Scientist: The target is an ASCH domain-containing protein, possibly just one domain of it. The site spans strands, a helix and nearby loops, and our binder is a nanobody.

Target sequence: MKNLQLAVKSEYFDAIKSGEKTEEYRLVNDYWWERLVGRDFDRLIITKGYPKRDDESRRIECKYRGYEIKEITHPHFGSEPVEVFSIKVEL

Starting nanobody: DVQLVESGGGLVNPGGSLRLSCAASGRTSDIHAMGWFRQAPGKEREFVVAILKNGYTYDAVSLEGRFTISRDNAKNTVYLQINSLRPEDTAVYYCASNLIIRPYGNRLDVEVEYWGQGTLVTVSS

Modelled complex:
């Protein structure tokens, strides 16, 4: 069983937990290309920062539902459009 | 709107090579991922290859490395180099732009915003 683990900022974690945020973005670069393209995962683990392993209040686990490659504009990445993996984070 | 115009199709011998071009015009600031599809006689249109603005390429698994996409962002043009041509490569080749690439399981869903008119490639038998 393979898990994909993503650490996110507190505000994004809370938005995922509430259902307001259903996508998590990562830049299309060598690191994420190698981690995501052609890979299968069973579960997606979202963490609020980097918690201790036994801190369940800062972890969400759900089914891994894949990604799409698209262009977005997002303040986290600056003012210019960027190409991203949009990882589905529906609980 | 964006317009896409393909060129470079024609009749070629088996084992030959061909280079297709696709020039984009109109609202070219809107262009991001571009790519190629093809439709063989009696078949459904199928994805061939895509190239992102930053140069990453995403290939259909069945191509065996015979198809190479490249991109000139300054000219808003993409190219498809097709090598070792086979009769089964006979198809209308369509340029496409503003792709959203969605793999799931062993399948691939690609959304397309703009299509070109197509250019015919015929490989003699």
């Amino acid at each position: 069983m393979k898990n994909l683990q993503l650490a996110v900022k507190s505000e994004y974690f809370d938005a995922i937990k509430s259902g307001e945020k259903t996508e998590e973005y990562r830049l299309v670069n060598d690191y994420w290309w190698e981690r995501l393209v052609g890979r299968d995962f069973d579960r997606l683990i979202i963490t609020k920062g980097y918690p201790k392993r036994d801190d369940e209040s800062r972890r969400i686990e759900c089914k891994y539902r894949g990604y799409e490659i698209k262009e977005i504009t997002h303040p986290h990445f600056g003012s210019e459009p960027v190409e991203v993996f949009s990882i589905k984070v529906e609980l | 709107d964006v317009q896409l115009v393909e060129s470079g199709g024609g009749l070629v011998n088996p084992g030959g090579s061909l280079r297709l071009s696709c020039a984009a015009s109109g609202r070219t600031s809107d262009i991001h991922a571009m790519g190629w599809f093809r439709q063989a006689p009696g078949k459904e249109r199928e994805f061939v290859v895509a190239i992102l603005k930053n140069g990453y390429t995403y290939d259909a698994v069945s191509l065996e490395g015979r198809f190479t996409i490249s991109r000139d962002n300054a000219k808003n043009t993409v190219y498809l180099q097709i090598n070792s041509l086979r009769p089964e490569d006979t198809a209308v080749y369509y340029c496409a732009s503003n792709l959203i690439i969605r793999p799931y399981g062993n399948r691939l869903d690609v959304e397309v915003e703009y299509w070109g008119q197509g250019t015919l490639v015929t490989v003699s038998s």

Numbering runs sequentially along each chain, without an antibody scheme. How do the two meet?

Colleague: Every structure and binding outcome here comes from computation, not experiment. The nanobody's CDR2 loop covers target V28, W33 and I69, CDR3 follows the target strand from Y67 to K70, and CDR1 reaches target E71.

Scientist: Each mutant of the nanobody is made from the running best and compared with it. What does H32→L do in CDR1?

Colleague: Predicted affinity decreases sharply. Histidine rests against target E71, while leucine also reaches target P81 and E83, and binder Y58 gains a hydrogen bond to target Y67. Despite the added contacts, a purely hydrophobic side chain may suit these acidic neighbours poorly.

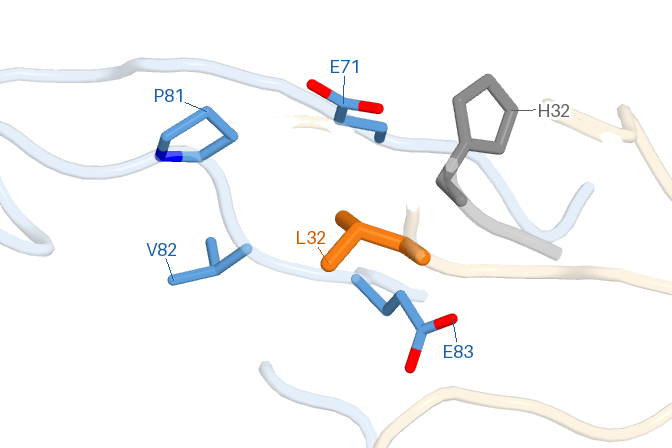
H32→L beside target E71, P81, V82 and E83, with the old side chain gray, the new one orange and target residues blue. In every panel, a dashed line is a polar contact in that particular model; the description keeps to bonds found in a majority of the models.

Scientist: And L52→R, in CDR2?

Colleague: Computed binding goes down steeply. Leucine nestles against target V28, I69 and E83, whereas the mutant cannot be placed reliably. That largely hydrophobic patch probably has trouble accommodating a long, charged side chain.

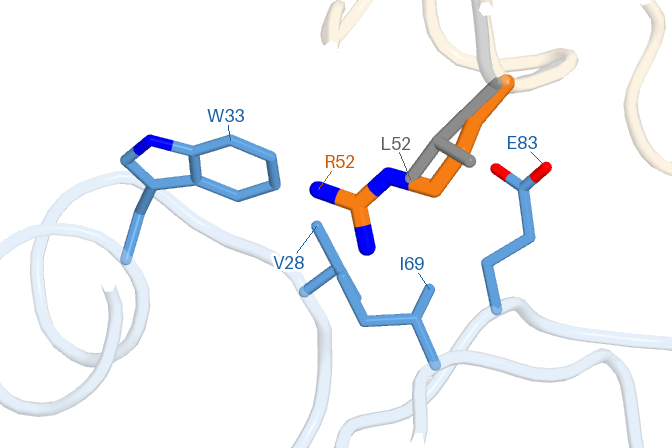
L52→R laid onto the earlier pose, with target V28, W33, I69 and E83.

Scientist: What about L108→I, in CDR3?

Colleague: Predicted affinity increases, making this the running best. Neither side chain has a steady contact with the target, so the contacts don't explain the gain.

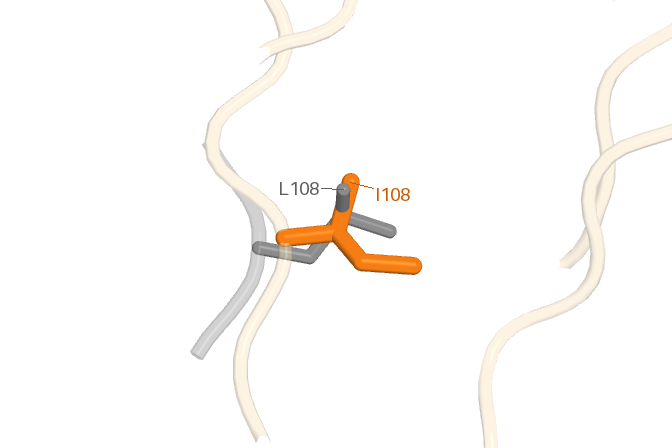
L108→I, with no target residue near enough to draw.

Scientist: How does K53→E + Y56→I + Y58→V + I101→T fare?

Colleague: There is a large decrease in predicted affinity, and no dependable pose. In the running best, K53 hydrogen-bonds through backbone to target E83, both CDR2 tyrosines lie against target W33, and I101 in CDR3 pairs backbones with target I69. Losing aromatic surface or bringing an acid near target E83 could hurt, but the effects can't be separated.

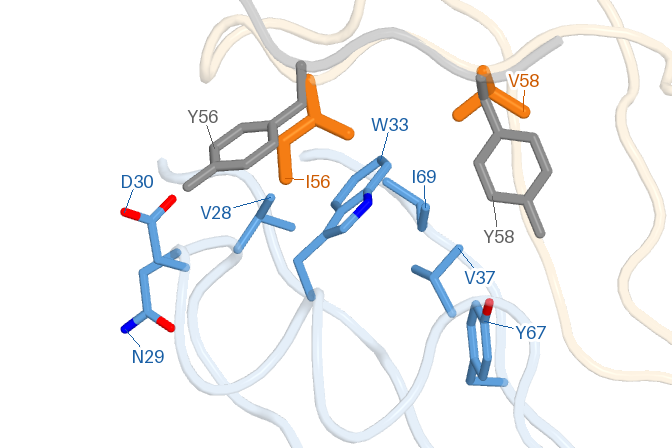
Y56→I + Y58→V laid onto the earlier pose, with target V28, N29, D30, W33, V37, Y67 and I69.

Scientist: What happens with P103→V in CDR3?

Colleague: Computed binding goes up, and the mutation is carried forward. Like proline, valine leans on target Y67, but it adds a backbone-to-backbone hydrogen bond there. Proline has no amide hydrogen to donate, so replacing it plausibly extends the pairing along the target strand. Binder Y104 also gains contact with target R65, while binder N54 loses its hydrogen bond to the backbone of target V28.

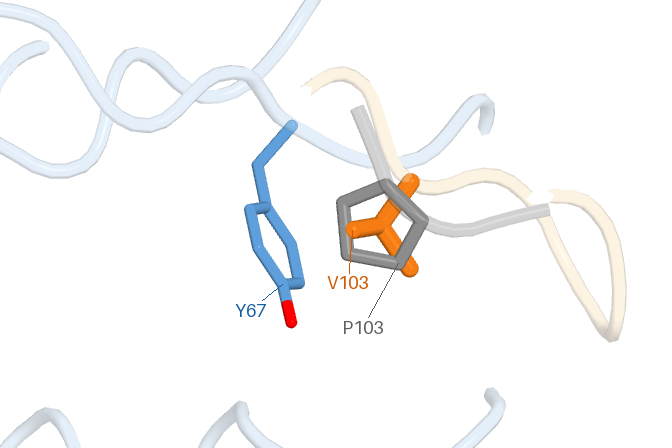
P103→V beside target Y67.

Scientist: And I100→R, in the same loop?

Colleague: Predicted affinity decreases. Isoleucine lies across target E68 and K70, and arginine trades that packing for a salt bridge to E68. Binder I101 and Y104 gain contacts, but binder H32 loses target E71. Covering the target side chains' carbon stems may matter more here than pairing charges.

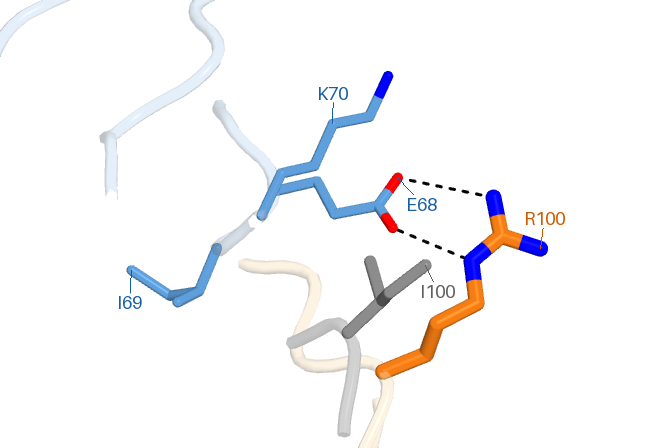
I100→R with target E68, I69 and K70.

Scientist: Back in CDR1, what does H32→Y give?

Colleague: Computed binding stays about level, so histidine remains. Tyrosine rests on target E71 as histidine does, suggesting that either polar ring serves.

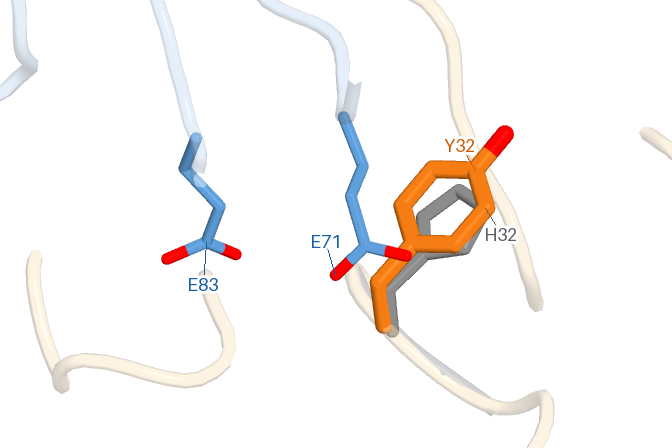
H32→Y near target E71 and E83.

Scientist: How about R102→T in CDR3?

Colleague: With that mutation, computed binding goes down. Threonine still contacts target E68 but cannot form arginine's salt bridge with it. Binder N54 regains its bond to target V28, which apparently doesn't make up for the missing charge.

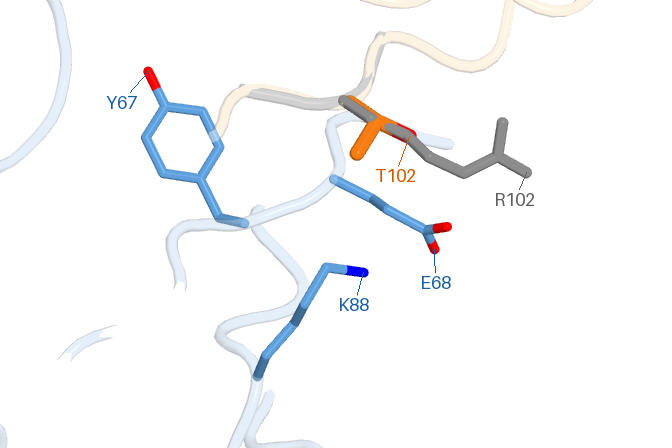
R102→T with target Y67, E68 and K88.

Scientist: And R102→K?

Colleague: Predicted affinity is essentially unchanged, and arginine stays. Lysine lies against target E68 without a modelled salt bridge. Set beside threonine, this suggests that a long, positive side chain matters more than the bridge itself.

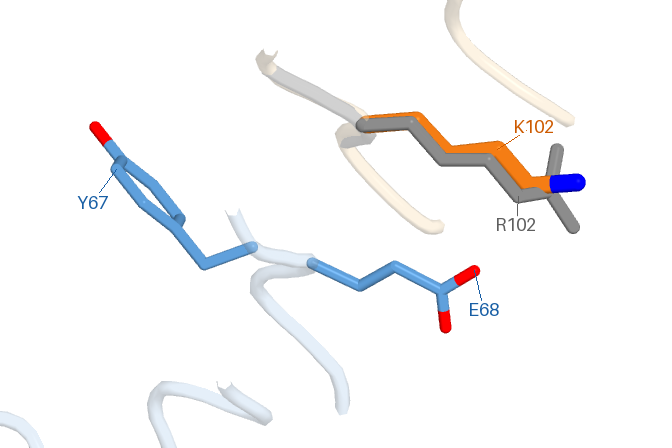
R102→K beside target Y67 and E68.

Scientist: What comes of A33→W + L52→I + R102→V + Y104→Q, across all three CDRs?

Colleague: Computed binding goes far down, with no trustworthy placement. Beforehand, A33 grazes target E83, L52 sits on the hydrophobic patch, R102 bridges to target E68 and Y104 meets target R65. Tryptophan may crowd the interface, and valine removes a positive charge, but no single mutation can be blamed.

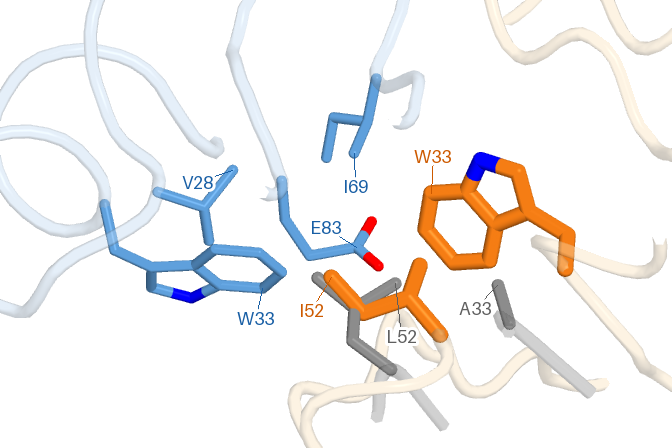
L52→I + A33→W with target V28, W33, I69 and E83.

Scientist: What about L52→A alone?

Colleague: Predicted affinity decreases greatly. Alanine gives up leucine's contacts with target V28 and I69 and only brushes target E83, to which binder N54 also loses its backbone hydrogen bond. A methyl group seems too small to fill this space.

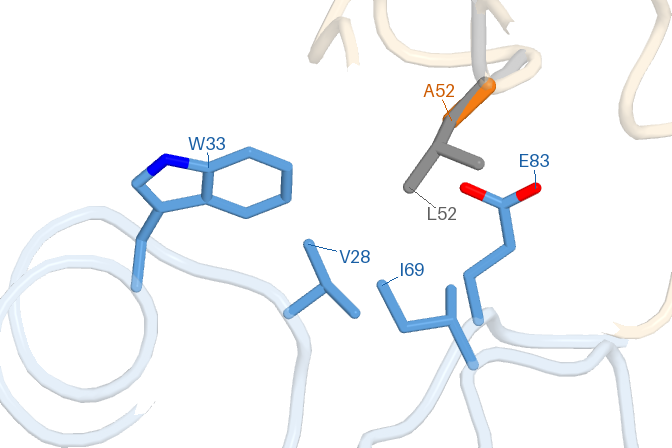
L52→A with target V28, W33, I69 and E83.

Scientist: And Y56→F in CDR2?

Colleague: Computed binding hardly moves, so tyrosine is kept. Phenylalanine loses the hydrogen bonds to target D30 and its backbone, yet lies against target V28, N29, D30 and W33. Binder N54 again bonds to target V28. The hydroxyl looks dispensable.

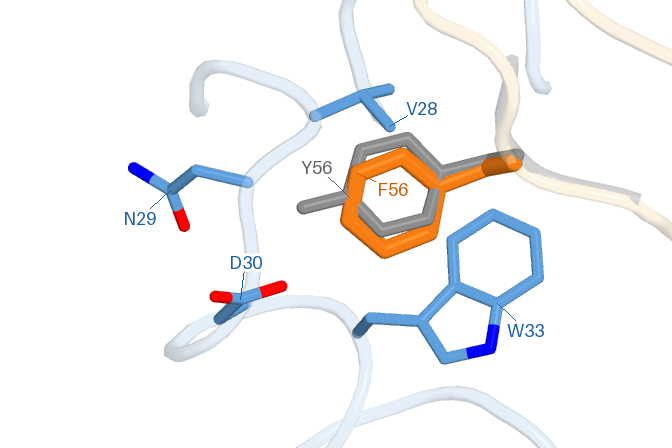
Y56→F among target V28, N29, D30 and W33.

Scientist: How does H32→Y + A33→S + Y58→L + G105→R turn out?

Colleague: Predicted affinity increases, and all four mutations join the running best. In CDR3, glycine only skims target D40, whereas arginine presses against it and forms a salt bridge. Y32 adds target E83 to its E71 contact, and S33, like alanine, just grazes E83. L58 keeps only faint contact with target W33 and V37, where tyrosine covered both and target I69. Elsewhere, binder Y104 gains target G66, and binder N54 loses its bond to target E83. The new salt bridge is a plausible contributor, but no mutant isolates it.

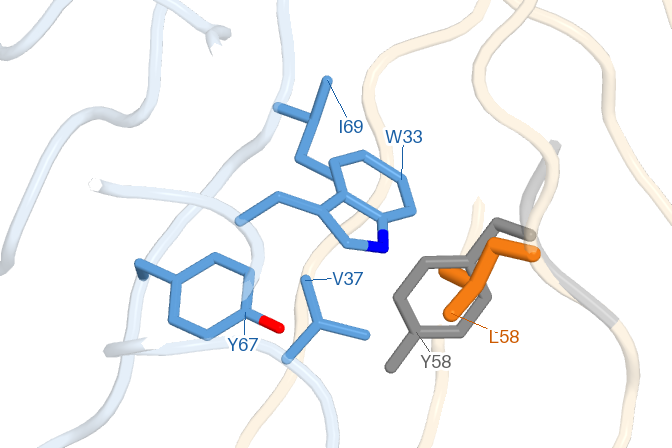
Y58→L with target W33, V37, Y67 and I69.

Scientist: What of L52→Y + T57→K + I101→M + Y104→D?

Colleague: Predicted affinity decreases heavily, and no convincing pose emerges. The mutations alter L52 on the hydrophobic patch, T57 at the fringe of target W33, I101 beside target I69, and Y104 on target R65 and G66. Tyrosine may be too bulky at 52, though the other changes could equally be responsible.

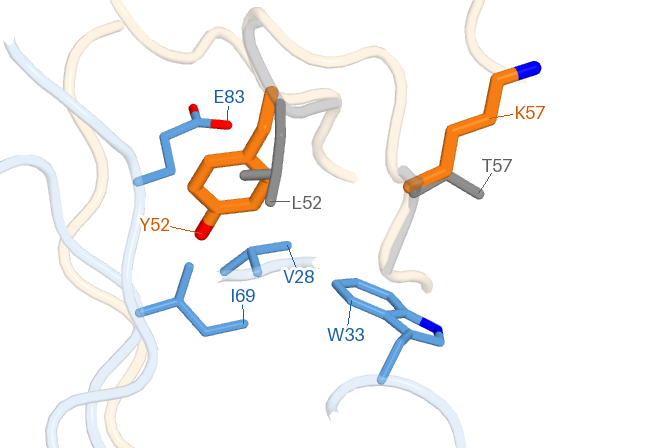
L52→Y + T57→K with target V28, W33, I69 and E83.

Scientist: And R102→G?

Colleague: Computed binding goes down a long way. The packing and salt bridge with target E68 vanish, and the nanobody shifts, leaving glycine in slight contact with target Y12 and E24. Besides removing the charge, glycine may loosen the stretch of CDR3 that pairs with the target strand.

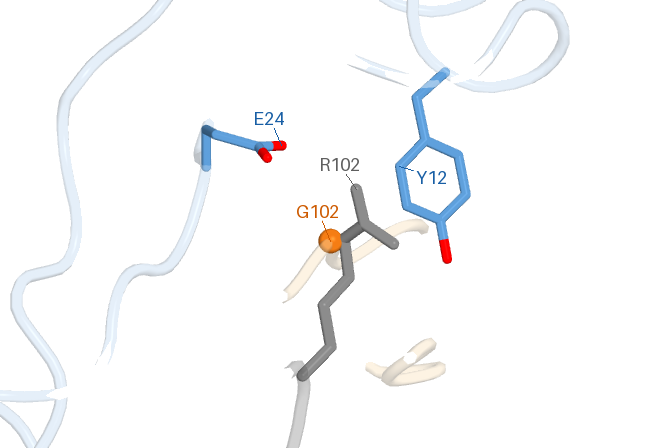
R102→G with the old binder laid onto the new pose, near target Y12 and E24.

Scientist: What does Y56→L do?

Colleague: It leaves predicted affinity about the same and isn't adopted. Leucine retains target N29 and W33 but loses tyrosine's contact with target V28 and its hydrogen bonds to target D30. Hydrophobic cover may be enough here, even without a ring.

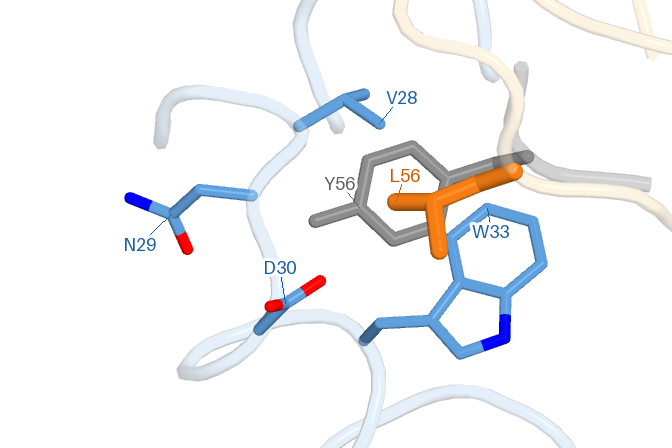
Y56→L among target V28, N29, D30 and W33.

Scientist: How about R105→K?

Colleague: Computed binding holds steady, and the running best keeps arginine. Lysine packs less against target D40 but preserves the salt bridge, consistent with charge being the useful feature.

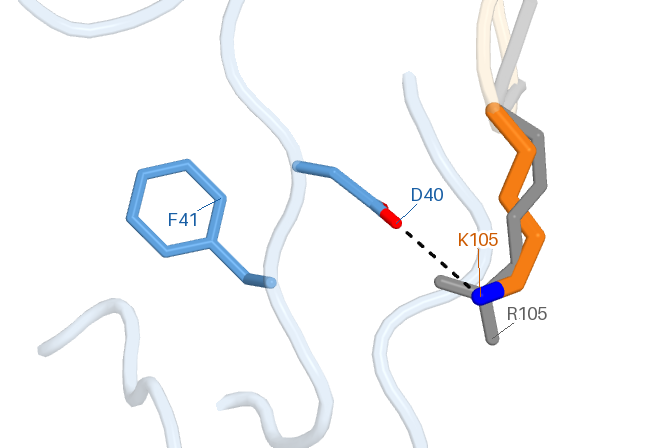
R105→K beside target D40 and F41.

Scientist: And N54→R in CDR2?

Colleague: There is no real change in predicted affinity, so asparagine stays. In the running best it only brushes target V28 and E83. Arginine hydrogen-bonds to the backbone of target V28, a gain perhaps offset by the cost of ordering a flexible side chain.

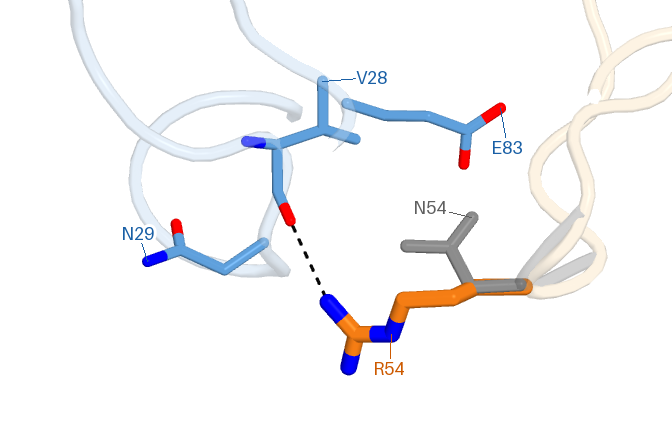
N54→R near target V28, N29 and E83.

Scientist: What happens with I101→Y?

Colleague: Computed binding goes down. Tyrosine keeps the backbone pairing with target I69 and adds packing there, as does binder L58. However, binder R105 now sits near target K63, another positive charge. That repulsion might outweigh the extra contact.

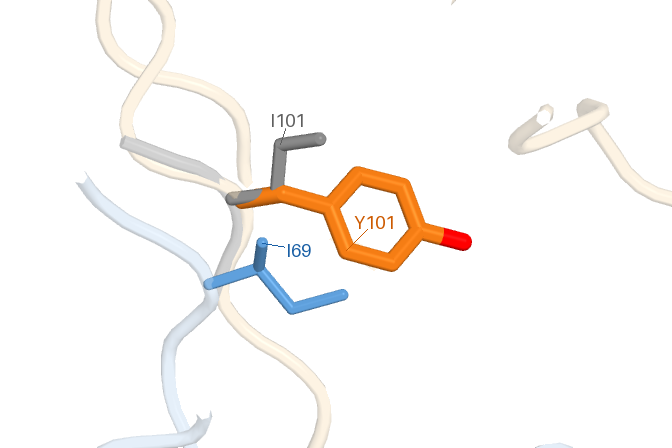
I101→Y beside target I69.

Scientist: Which design is best overall?

Colleague: The one carrying H32→Y + A33→S + Y58→L + P103→V + G105→R + L108→I. Its predicted affinity increases greatly over the start, and its interface is modelled with confidence.

Final nanobody: DVQLVESGGGLVNPGGSLRLSCAASGRTSDIYSMGWFRQAPGKEREFVVAILKNGYTLDAVSLEGRFTISRDNAKNTVYLQINSLRPEDTAVYYCASNLIIRVYRNRIDVEVEYWGQGTLVTVSS

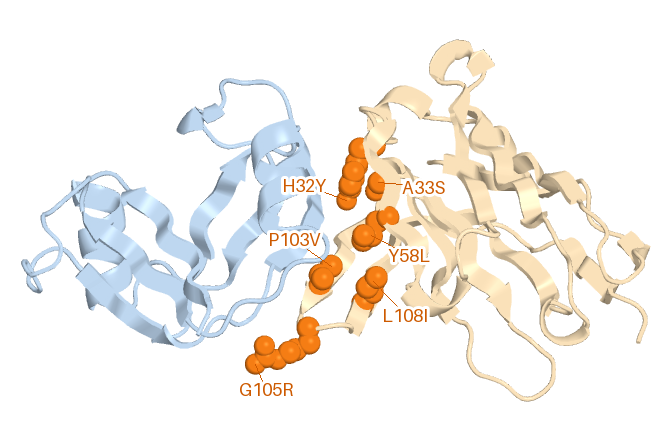
The final complex, with the target pale blue, the binder pale orange and side chains that differ from the start as orange spheres.

Scientist: So what does this target want from a binder?

Colleague: The predictions favor a CDR3 that pairs backbones with target I69 and Y67 through binder positions 101 and 103, with isoleucine at the first and valine rather than proline at the second. Around that pairing, they favor isoleucine at 100 across target E68 and K70, and arginine or lysine at 102 and 105, facing target E68 and D40 respectively. Isoleucine is preferred at 108, for no visible reason.

In the other loops, they favor leucine at 52 against target V28 and I69, an aromatic residue or leucine at 56 over target W33, and a polar ring at 32 beside target E71. They argue against alanine or arginine at 52, leucine at 32, arginine at 100, tyrosine at 101, and short, uncharged residues at 102.